# Reading the edits to a minibinder against an archaeal DUF86 protein

The target is a DUF86 domain-containing protein from Archaea.

Target sequence: MPVDPALVRARISDVRLSVNELRRLTSRPFSELDVDQRYSMRYNLIALVESLVSLCTHLCMEAYGKTPTSYREAIKCVAERLTLSCVKDLQALVGFRNLLIHRYWTVDDERVYREILDDFKCVEEFLYAVEEAFTR

Starting binder sequence: MTPEELDKKIEEAEKVIKRNLEKAKKAPDKKSPANRVQRLAYKYALELLKEALKAVREAGDVETAIEYAKDVDQALKDTELEPLFDSIKELQ

In silico complex, binder last:
């Protein structure tokens, strides 16, 4: 079954939008973030992971004929086949999302801010690999 | 399971998690996203264990403490540690 390049492009765009917003929000000192910006930070982290997993689940099923049984397996399925060197770092985002949504308020906004910093190189490498493989 | 038995299991779990947190802090990959998330999961699990211990010691509330223990194992799913409280699940 052919993979739909338009769907792939849309999911890549969603992931990049979230990454770009997170970078913008964490380019400023934490003390300068207002309440809405702190909510946006949490929202964009969760949205990033959801979009990433949706993309990986789709590709795992349509391109590789496998049905992943978890978020981490969906990422592994695609990332390993594209020979990504940092699969564990990509999967770590699922772990972080799970901590944020399980008892949502136990990880405060400053902790979320500190954990976001400097962590998106692997995501960009993955998205580039997906674009090369499935939208060209 | 008695409050005293659960108290002991919670303390043992705390020791295991603290050792692994310190090990992760010293690992060659300590700056990697995977290591940083694992350390965060360990810290969260330790907070849950404090609540579980409080439930047992202050209220004798084994049921609430078991719920916190289940949350600990959920937090550890994305770490290198195996579940620490699976056997308690079987007693419920």
């Amino acid at each position: 079954m052919p993979v739909d390049p338009a769907l792939v492009r849309a999911r890549i765009s969603d992931v990049r939008l979230s990454v770009n917003e997170l970078r913008r929000l964490t380019s400023r000192p934490f003390s300068e973030l207002d309440v809405d910006q702190r909510y946006s930070m949490r929202y964009n982290l969760i949205a990033l992971v959801e979009s990433l997993v949706s993309l990986c689940t789709h590709l795992c099923m349509e391109a590789y004929g496998k049905t992943p049984t978890s978020y981490r397996e969906a990422i592994k399925c695609v990332a390993e086949r594209l020979t990504l060197s940092c699969v564990k770092d990509l999967q770590a985002l699922v772990g972080f999302r799970n901590l944020l949504i399980h008892r949502y308020w136990t990880v405060d906004d400053e902790r979320v801010y500190r954990e976001i910093l400097d962590d998106f190189k692997c995501v960009e490498e993955f998205l580039y690999a997906v674009e090369e493989a499935f939208t060209r | 399971m008695t409050p005293e038995e659960l108290d002991k299991k919670i303390e043992e779990a705390e020791k295991v998690i603290k050792r692994n947190l310190e090990k992760a802090k010293k690992a060659p990959d300590k700056k990697s996203p995977a290591n940083r998330v694992q350390r965060l999961a360990y810290k969260y699990a330790l907070e849950l264990l404090k609540e579980a211990l409080k439930a047992v010691r202050e209220a004798g509330d084994v049921e609430t403490a078991i719920e916190y223990a289940k949350d600990v194992d959920q937090a550890l799913k994305d770490t290198e540690l195996e579940p620490l409280f699976d056997s308690i699940k079987e007693l419920q």

Every structure here is modelled, and every verdict on binding is a prediction from those models, not a measurement.

## Mutant 1: Pro33Met

The Pro33Met mutant shows a predicted gain in affinity over the starting binder. Proline, in the binder's second helix, rests against target Asp89 and Asp119. Methionine stays on Asp89, adds a backbone hydrogen bond to it and reaches target Leu93. A freed backbone amide and a longer hydrophobic side chain plausibly outweigh the salt bridge lost between binder Asp71 and target Arg103. This mutant becomes the parent sequence.

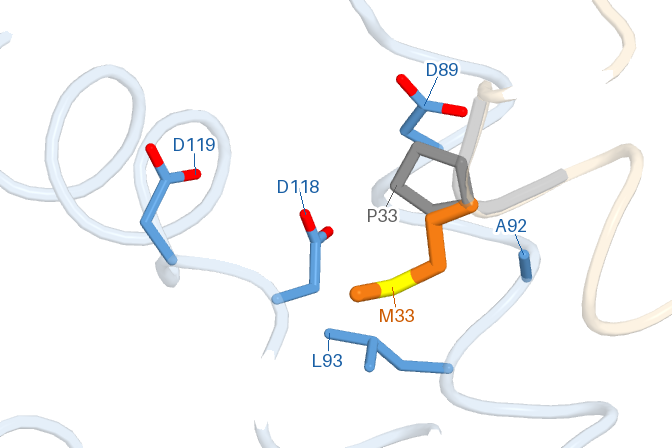
Pro33Met near target Asp89, Leu93 and Asp119, with the old side chain gray, the new one orange and target residues blue. Throughout, dashed lines are the polar contacts of just the one model drawn; the discussion ignores those that don't recur across predictions.

## Mutant 2: Met33Glu and Leu40Ile

Under Met33Glu and Leu40Ile, predicted binding is far worse, and neither edit is kept. The binder cannot be placed reliably, so we have only the old contacts to read. Glutamate would bring a negative charge up to target Asp89, while isoleucine would reshape a side chain that fits against target Phe96, Leu99 and Arg111. Either could be responsible.

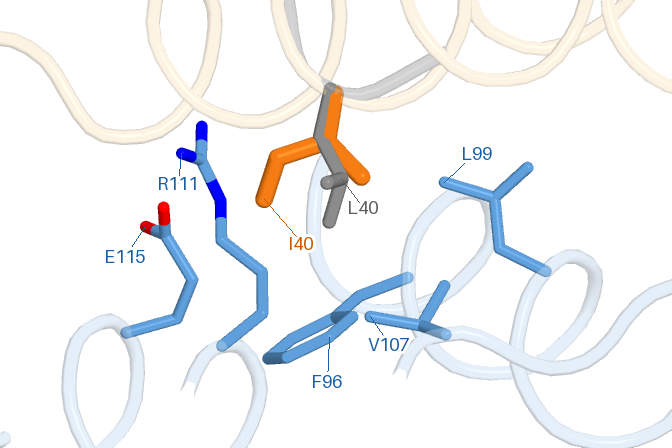
Leu40Ile beside target Phe96, Leu99 and Arg111, with the mutant laid onto the parent's pose.

## Mutant 3: Ala34Leu

Judged against the parent sequence, Ala34Leu is predicted to diminish binding. Leucine preserves alanine's contact with target Lys88 and its backbone hydrogen bond to Asp89, and it also touches target Ala92. The contacts do not explain the loss, though extra bulk may be awkward where the backbone approaches so closely. Alanine stays.

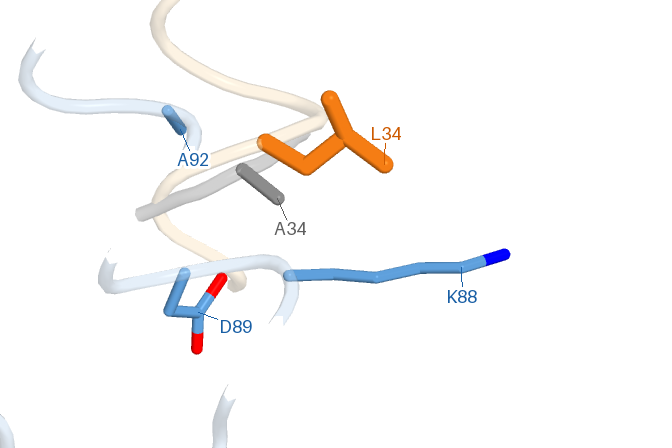
Ala34Leu with target Lys88, Asp89 and Ala92.

## Mutant 4: Arg36Thr

With Arg36Thr, the modelled interaction is undermined. Arginine reaches from helix 2 to form salt bridges with target Glu115 and Asp118, whereas threonine simply lies against Glu115 and Ile116. The binder shifts, and its Met33 loses the hydrogen bond to target Asp89. Binder Arg39 takes up a salt bridge with target Glu115, apparently without making up the difference, and the edit is dropped.

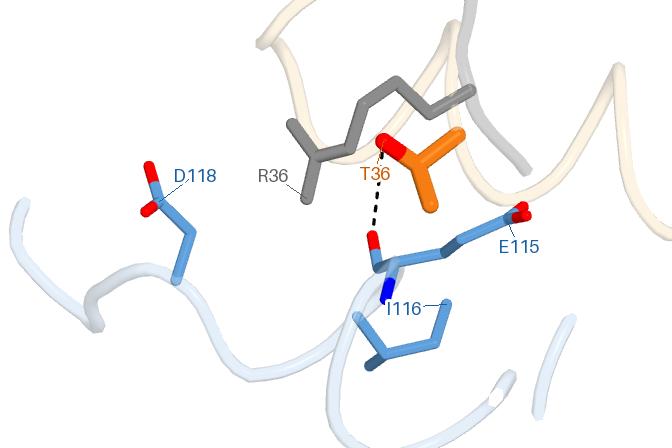
Arg36Thr with target Glu115, Ile116 and Asp118.

## Mutant 5: Arg36Lys

The binder with Arg36Lys is expected to bind about as avidly as the parent sequence. Lysine touches target Glu115 but makes neither of arginine's salt bridges. This suggests that a positive charge near the acidic patch matters more than any particular pairing. The parent sequence keeps arginine.

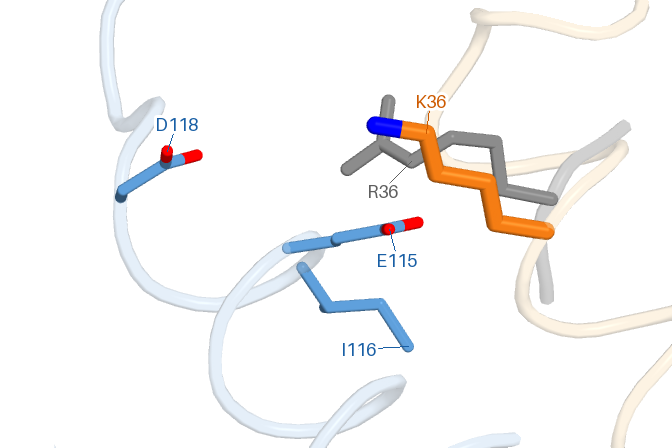
Arg36Lys beside target Glu115, Ile116 and Asp118.

## Mutant 6: Arg36Met

Owing to Arg36Met, the predicted complex weakens sharply, and no trustworthy pose emerges. Methionine is long and flexible like lysine but uncharged, so the likeliest cause is lost attraction to target Glu115 and Asp118. Why it fares so much worse than threonine is unclear. The edit is discarded.

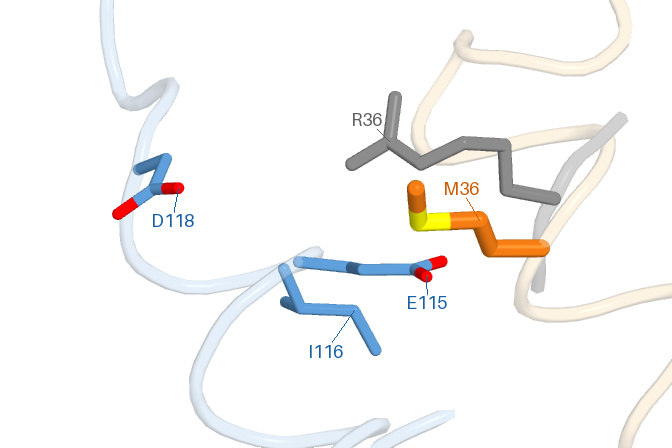
Arg36Met and target residues Glu115, Ile116 and Asp118.

## Mutant 7: Arg36His and Ala41Phe

The mutant carrying Arg36His and Ala41Phe shows a loss in computed affinity. Histidine, probably neutral, offers target Glu115 a hydrogen bond in place of a salt bridge. Further along helix 2, phenylalanine keeps alanine's contact with target Leu99 and adds Gly95. Meanwhile binder Met33 comes off target Asp89, and binder Leu40 leaves target Phe96. The effects of charge and bulk cannot be separated here, and neither edit goes forward.

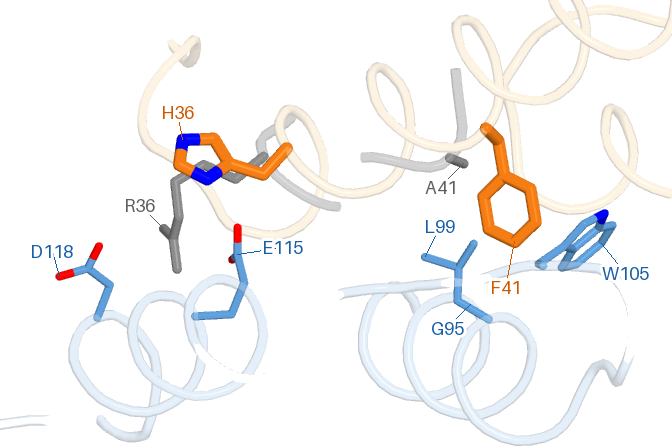
Arg36His and Ala41Phe with target Gly95, Leu99, Glu115 and Asp118.

## Mutant 8: Leu48Phe and Ala75Tyr

Under Leu48Phe and Ala75Tyr, predicted binding is essentially unaffected. On helix 2, phenylalanine gives up leucine's contact with target Trp105. On helix 3, tyrosine settles onto target Leu99, which alanine only grazed. The pose shifts, with binder Leu40 moving from target Arg111 to Val112 and Tyr113. Gains and losses may simply cancel, and the parent sequence stands.

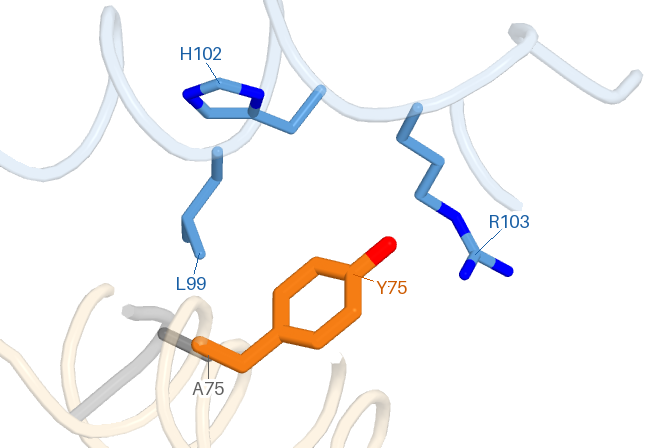
Ala75Tyr near target Leu99, His102 and Arg103.

## Mutant 9: Met33Ile and Asp78Gln

Compared with the parent sequence, Met33Ile and Asp78Gln together improve predicted binding. Isoleucine retains methionine's contacts with target Asp89 and Leu93. On helix 3, glutamine exchanges aspartate's salt bridge to target Arg72 for a backbone hydrogen bond and still bonds to target Asn98. Next door, binder Thr79 now meets target Gly95 and Leu99, and binder Glu80 meets target Arg72. Closer seating of this helix end may be the benefit, although neither edit can be credited alone. Both enter the parent sequence.

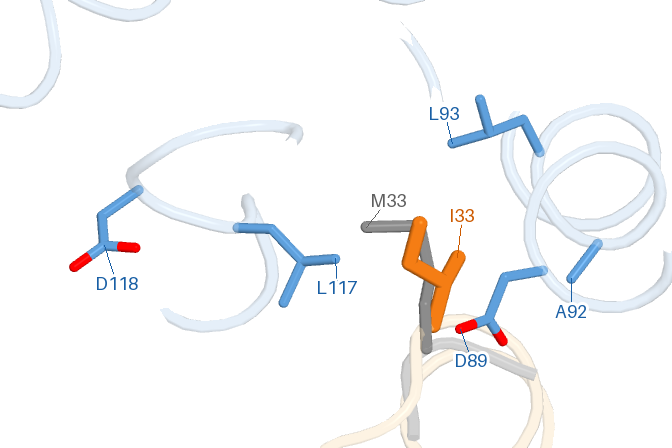
Met33Ile with target Asp89, Ala92 and Leu93.

## Mutant 10: Ile33Asp

With Ile33Asp, the modelled interaction is severely undermined, leaving no dependable pose. Isoleucine lies against target Asp89 and Leu93, where a carboxylate would face both a like charge and a nonpolar surface. That reading also fits the earlier mutant containing Met33Glu. Isoleucine is retained.

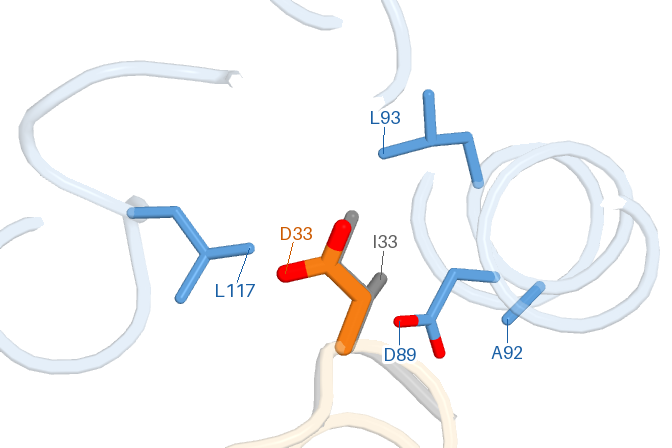
Ile33Asp laid onto the parent's pose, near target Asp89, Ala92 and Leu93.

## Mutant 11: Arg36Val

The Arg36Val binder is expected to bind less avidly than the parent sequence. In this parent, arginine only brushes target Arg114, Glu115 and Ile116, so its value may lie in longer-range attraction. Valine contacts target Glu115 but brings no charge. Binder Leu40 also loses target Leu99, and binder Gln78 loses its hydrogen bond to target Asn98. The edit is set aside.

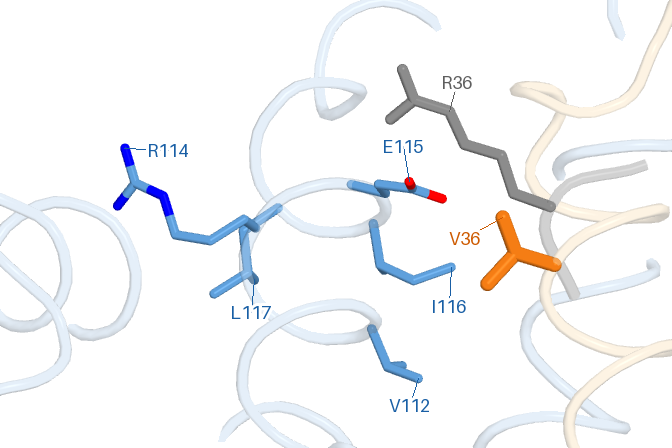
Arg36Val among target Arg114, Glu115 and Ile116.

## Mutant 12: Ala34Ile and Arg36Pro

Owing to Ala34Ile and Arg36Pro, the predicted complex weakens greatly, and its geometry becomes uncertain. Isoleucine adds branched bulk where alanine's backbone bonds to target Asp89. Proline removes the positive charge near target Glu115 and may distort helix 2. Both are plausible liabilities, and both are left behind.

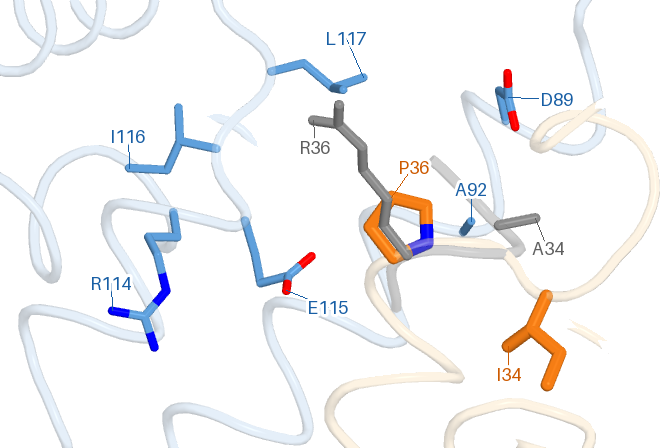
Ala34Ile and Arg36Pro laid onto the parent's pose, with target Asp89, Ala92 and Glu115.

## Mutant 13: Gln74Leu

The Gln74Leu mutant shows no real change in computed affinity. Glutamine, on helix 3, has no consistent partner, while leucine reaches target His102. Binder Lys43 gains a salt bridge to target Glu115, but binder Gln78 loses its hydrogen bond to target Asn98. It looks like an even trade, and the parent sequence is unchanged.

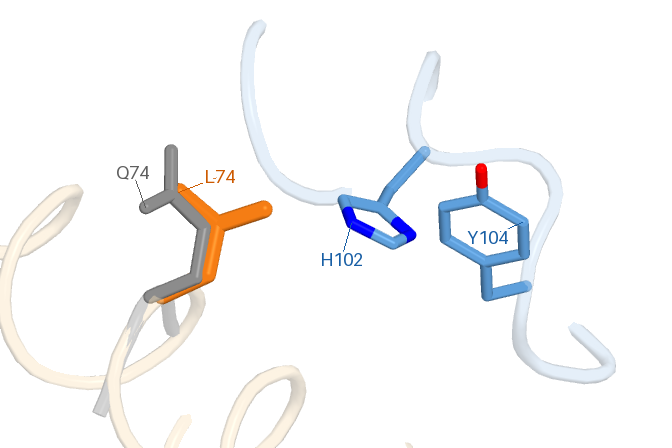
Gln74Leu beside target His102 and Tyr104.

## Mutant 14: Tyr44Ile

Under Tyr44Ile, predicted binding is better. In the parent sequence, this helix 2 tyrosine leans on target Trp105. Isoleucine instead engages target Leu99, Tyr104 and Val107. A compact aliphatic side chain seems to fit among these residues better than the long phenol, extending the hydrophobic surface beside binder Leu40. The edit is carried forward.

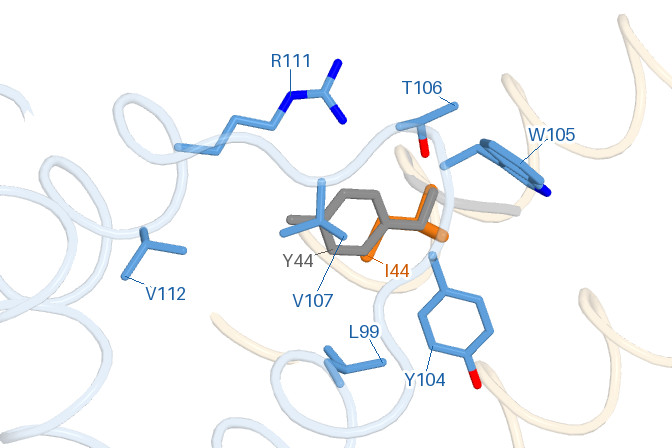
Tyr44Ile among target Leu99, Tyr104, Trp105 and Val107.

## Mutant 15: Val37Arg

Judged against the parent sequence, Val37Arg greatly diminishes predicted binding. Valine sits on target Phe96, in the middle of helix 2's contact face. With arginine, the binder adopts a different pose, in which the new side chain touches target Leu17 and hydrogen bonds to target Asn44. The original hydrophobic site probably cannot accommodate so large a charged group. Valine stays.

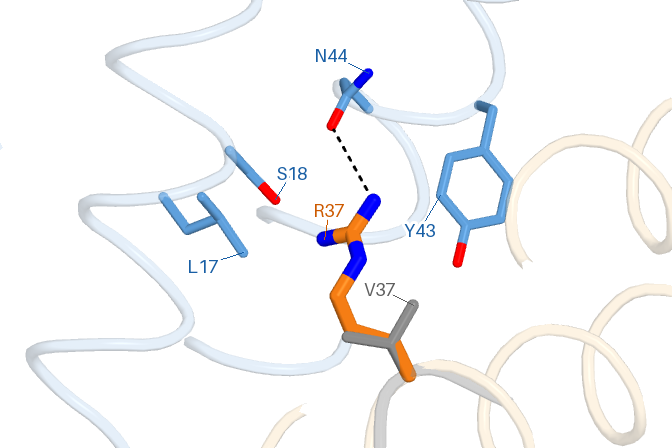
Val37Arg with target Leu17 and Asn44, the old binder laid onto the new pose.

## Mutant 16: Arg36Phe

Due to Arg36Phe, the modelled interaction is undermined. Arginine only skims target Arg114, Glu115 and Leu117, whereas phenylalanine nestles against target Phe96, Val112 and Ile116. Binder Arg39 again pairs with target Glu115, and binder Leu40 loses target Arg111. Even added hydrophobic packing seems a poor substitute for the charge, so arginine remains.

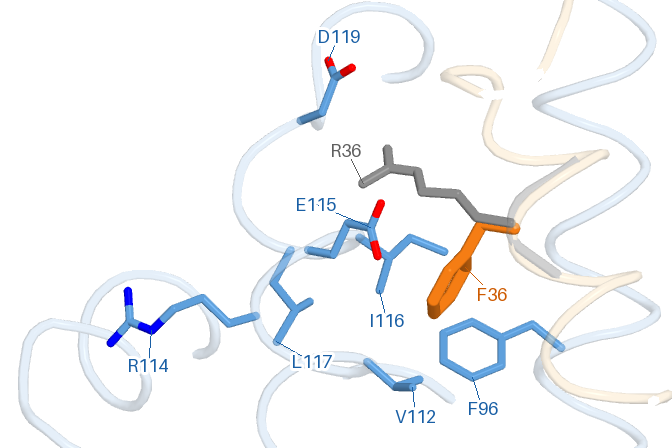
Arg36Phe with target Phe96, Val112, Glu115 and Ile116.

## Mutant 17: Thr79Gln

The binder with Thr79Gln is expected to hold the target less avidly than the parent sequence. At the end of helix 3, both side chains lie against target Gly95 and Leu99, and glutamine adds a hydrogen bond to the Gly95 backbone. However, binder Gln78 loses its hydrogen bond to target Asn98, and binder Glu80 its salt bridge to target Arg72. The longer side chain may push its neighbours out of position, and it is not kept.

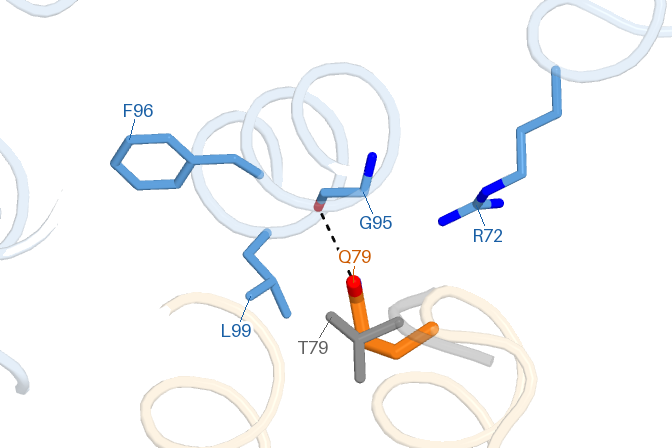
Thr79Gln near target Arg72, Gly95 and Leu99.

## Mutant 18: Gln78Asp and Thr79Val

Owing to Gln78Asp and Thr79Val, the predicted complex strengthens. Aspartate keeps glutamine's backbone hydrogen bond to target Arg72, now bonds to target Asn98 through the backbone, and adds a hydrogen bond to His102 and contact with Leu99. Valine covers target Gly95 and Leu99 as threonine did, with a methyl replacing the hydroxyl, which should suit that nonpolar spot. Either edit or both may supply the gain, and both join the parent sequence.

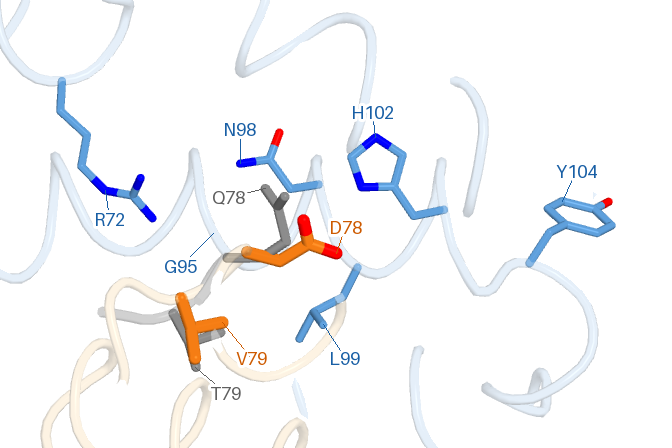
Gln78Asp and Thr79Val with target Arg72, Gly95, Asn98, Leu99 and His102.

## Mutant 19: Lys43Arg and Asp78His

The mutant with Lys43Arg and Asp78His shows a loss in predicted affinity. Arginine, on helix 2, gains a salt bridge to target Glu115 but, like lysine, sits near the positive charge of target Arg111. Histidine hydrogen bonds to target Tyr104 while giving up aspartate's bonds to Asn98 and His102, and binder Val37 loses target Gly95. Repulsion or the lost bonds could account for the result, and neither edit is adopted.

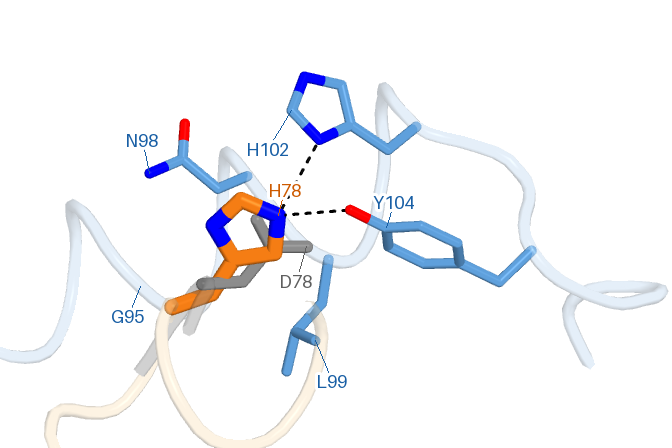
Asp78His with target Asn98, Leu99, His102 and Tyr104.

## The resulting design and what the target asks for

Mutant 18 is the best design overall, with far better predicted binding than the start and a confidently modelled interface. Its net edits are Pro33Ile, Tyr44Ile and Thr79Val, since position 78 has returned to aspartate.

Final binder sequence: MTPEELDKKIEEAEKVIKRNLEKAKKAPDKKSIANRVQRLAYKIALELLKEALKAVREAGDVETAIEYAKDVDQALKDVELEPLFDSIKELQ

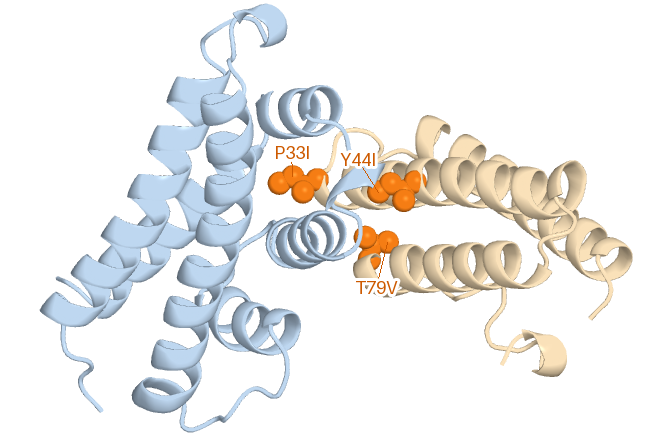
The whole final complex, with the target pale blue, the binder pale orange and side chains that differ from the start as orange spheres.

The predictions favor a binder that covers target Gly95, Phe96 and Leu99 with modest aliphatic side chains. Binder Val37, Leu40, Ala41 and Ile44 supply these from helix 2, and Val79 from helix 3. At one edge, binder positions 33 and 34 make backbone hydrogen bonds to target Asp89, and do best with isoleucine or methionine at 33 and a small alanine at 34.

Around that core, the models prefer complementary polar groups. Binder position 36 needs arginine or lysine near target Glu115, even when its direct contacts look slight. In the best design, binder Asp78 hydrogen bonds to target Arg72, Asn98 and His102, while binder Asp71 and Glu80 pair with target Arg103 and Arg72, respectively.

The predictions argue against an acid at binder position 33, a neutral residue at 36, a large charged one at 37, and added bulk at 34 or 79. They also favor weighing each new contact against what it costs elsewhere, since a side chain can touch more of the target while its neighbours lose their hold.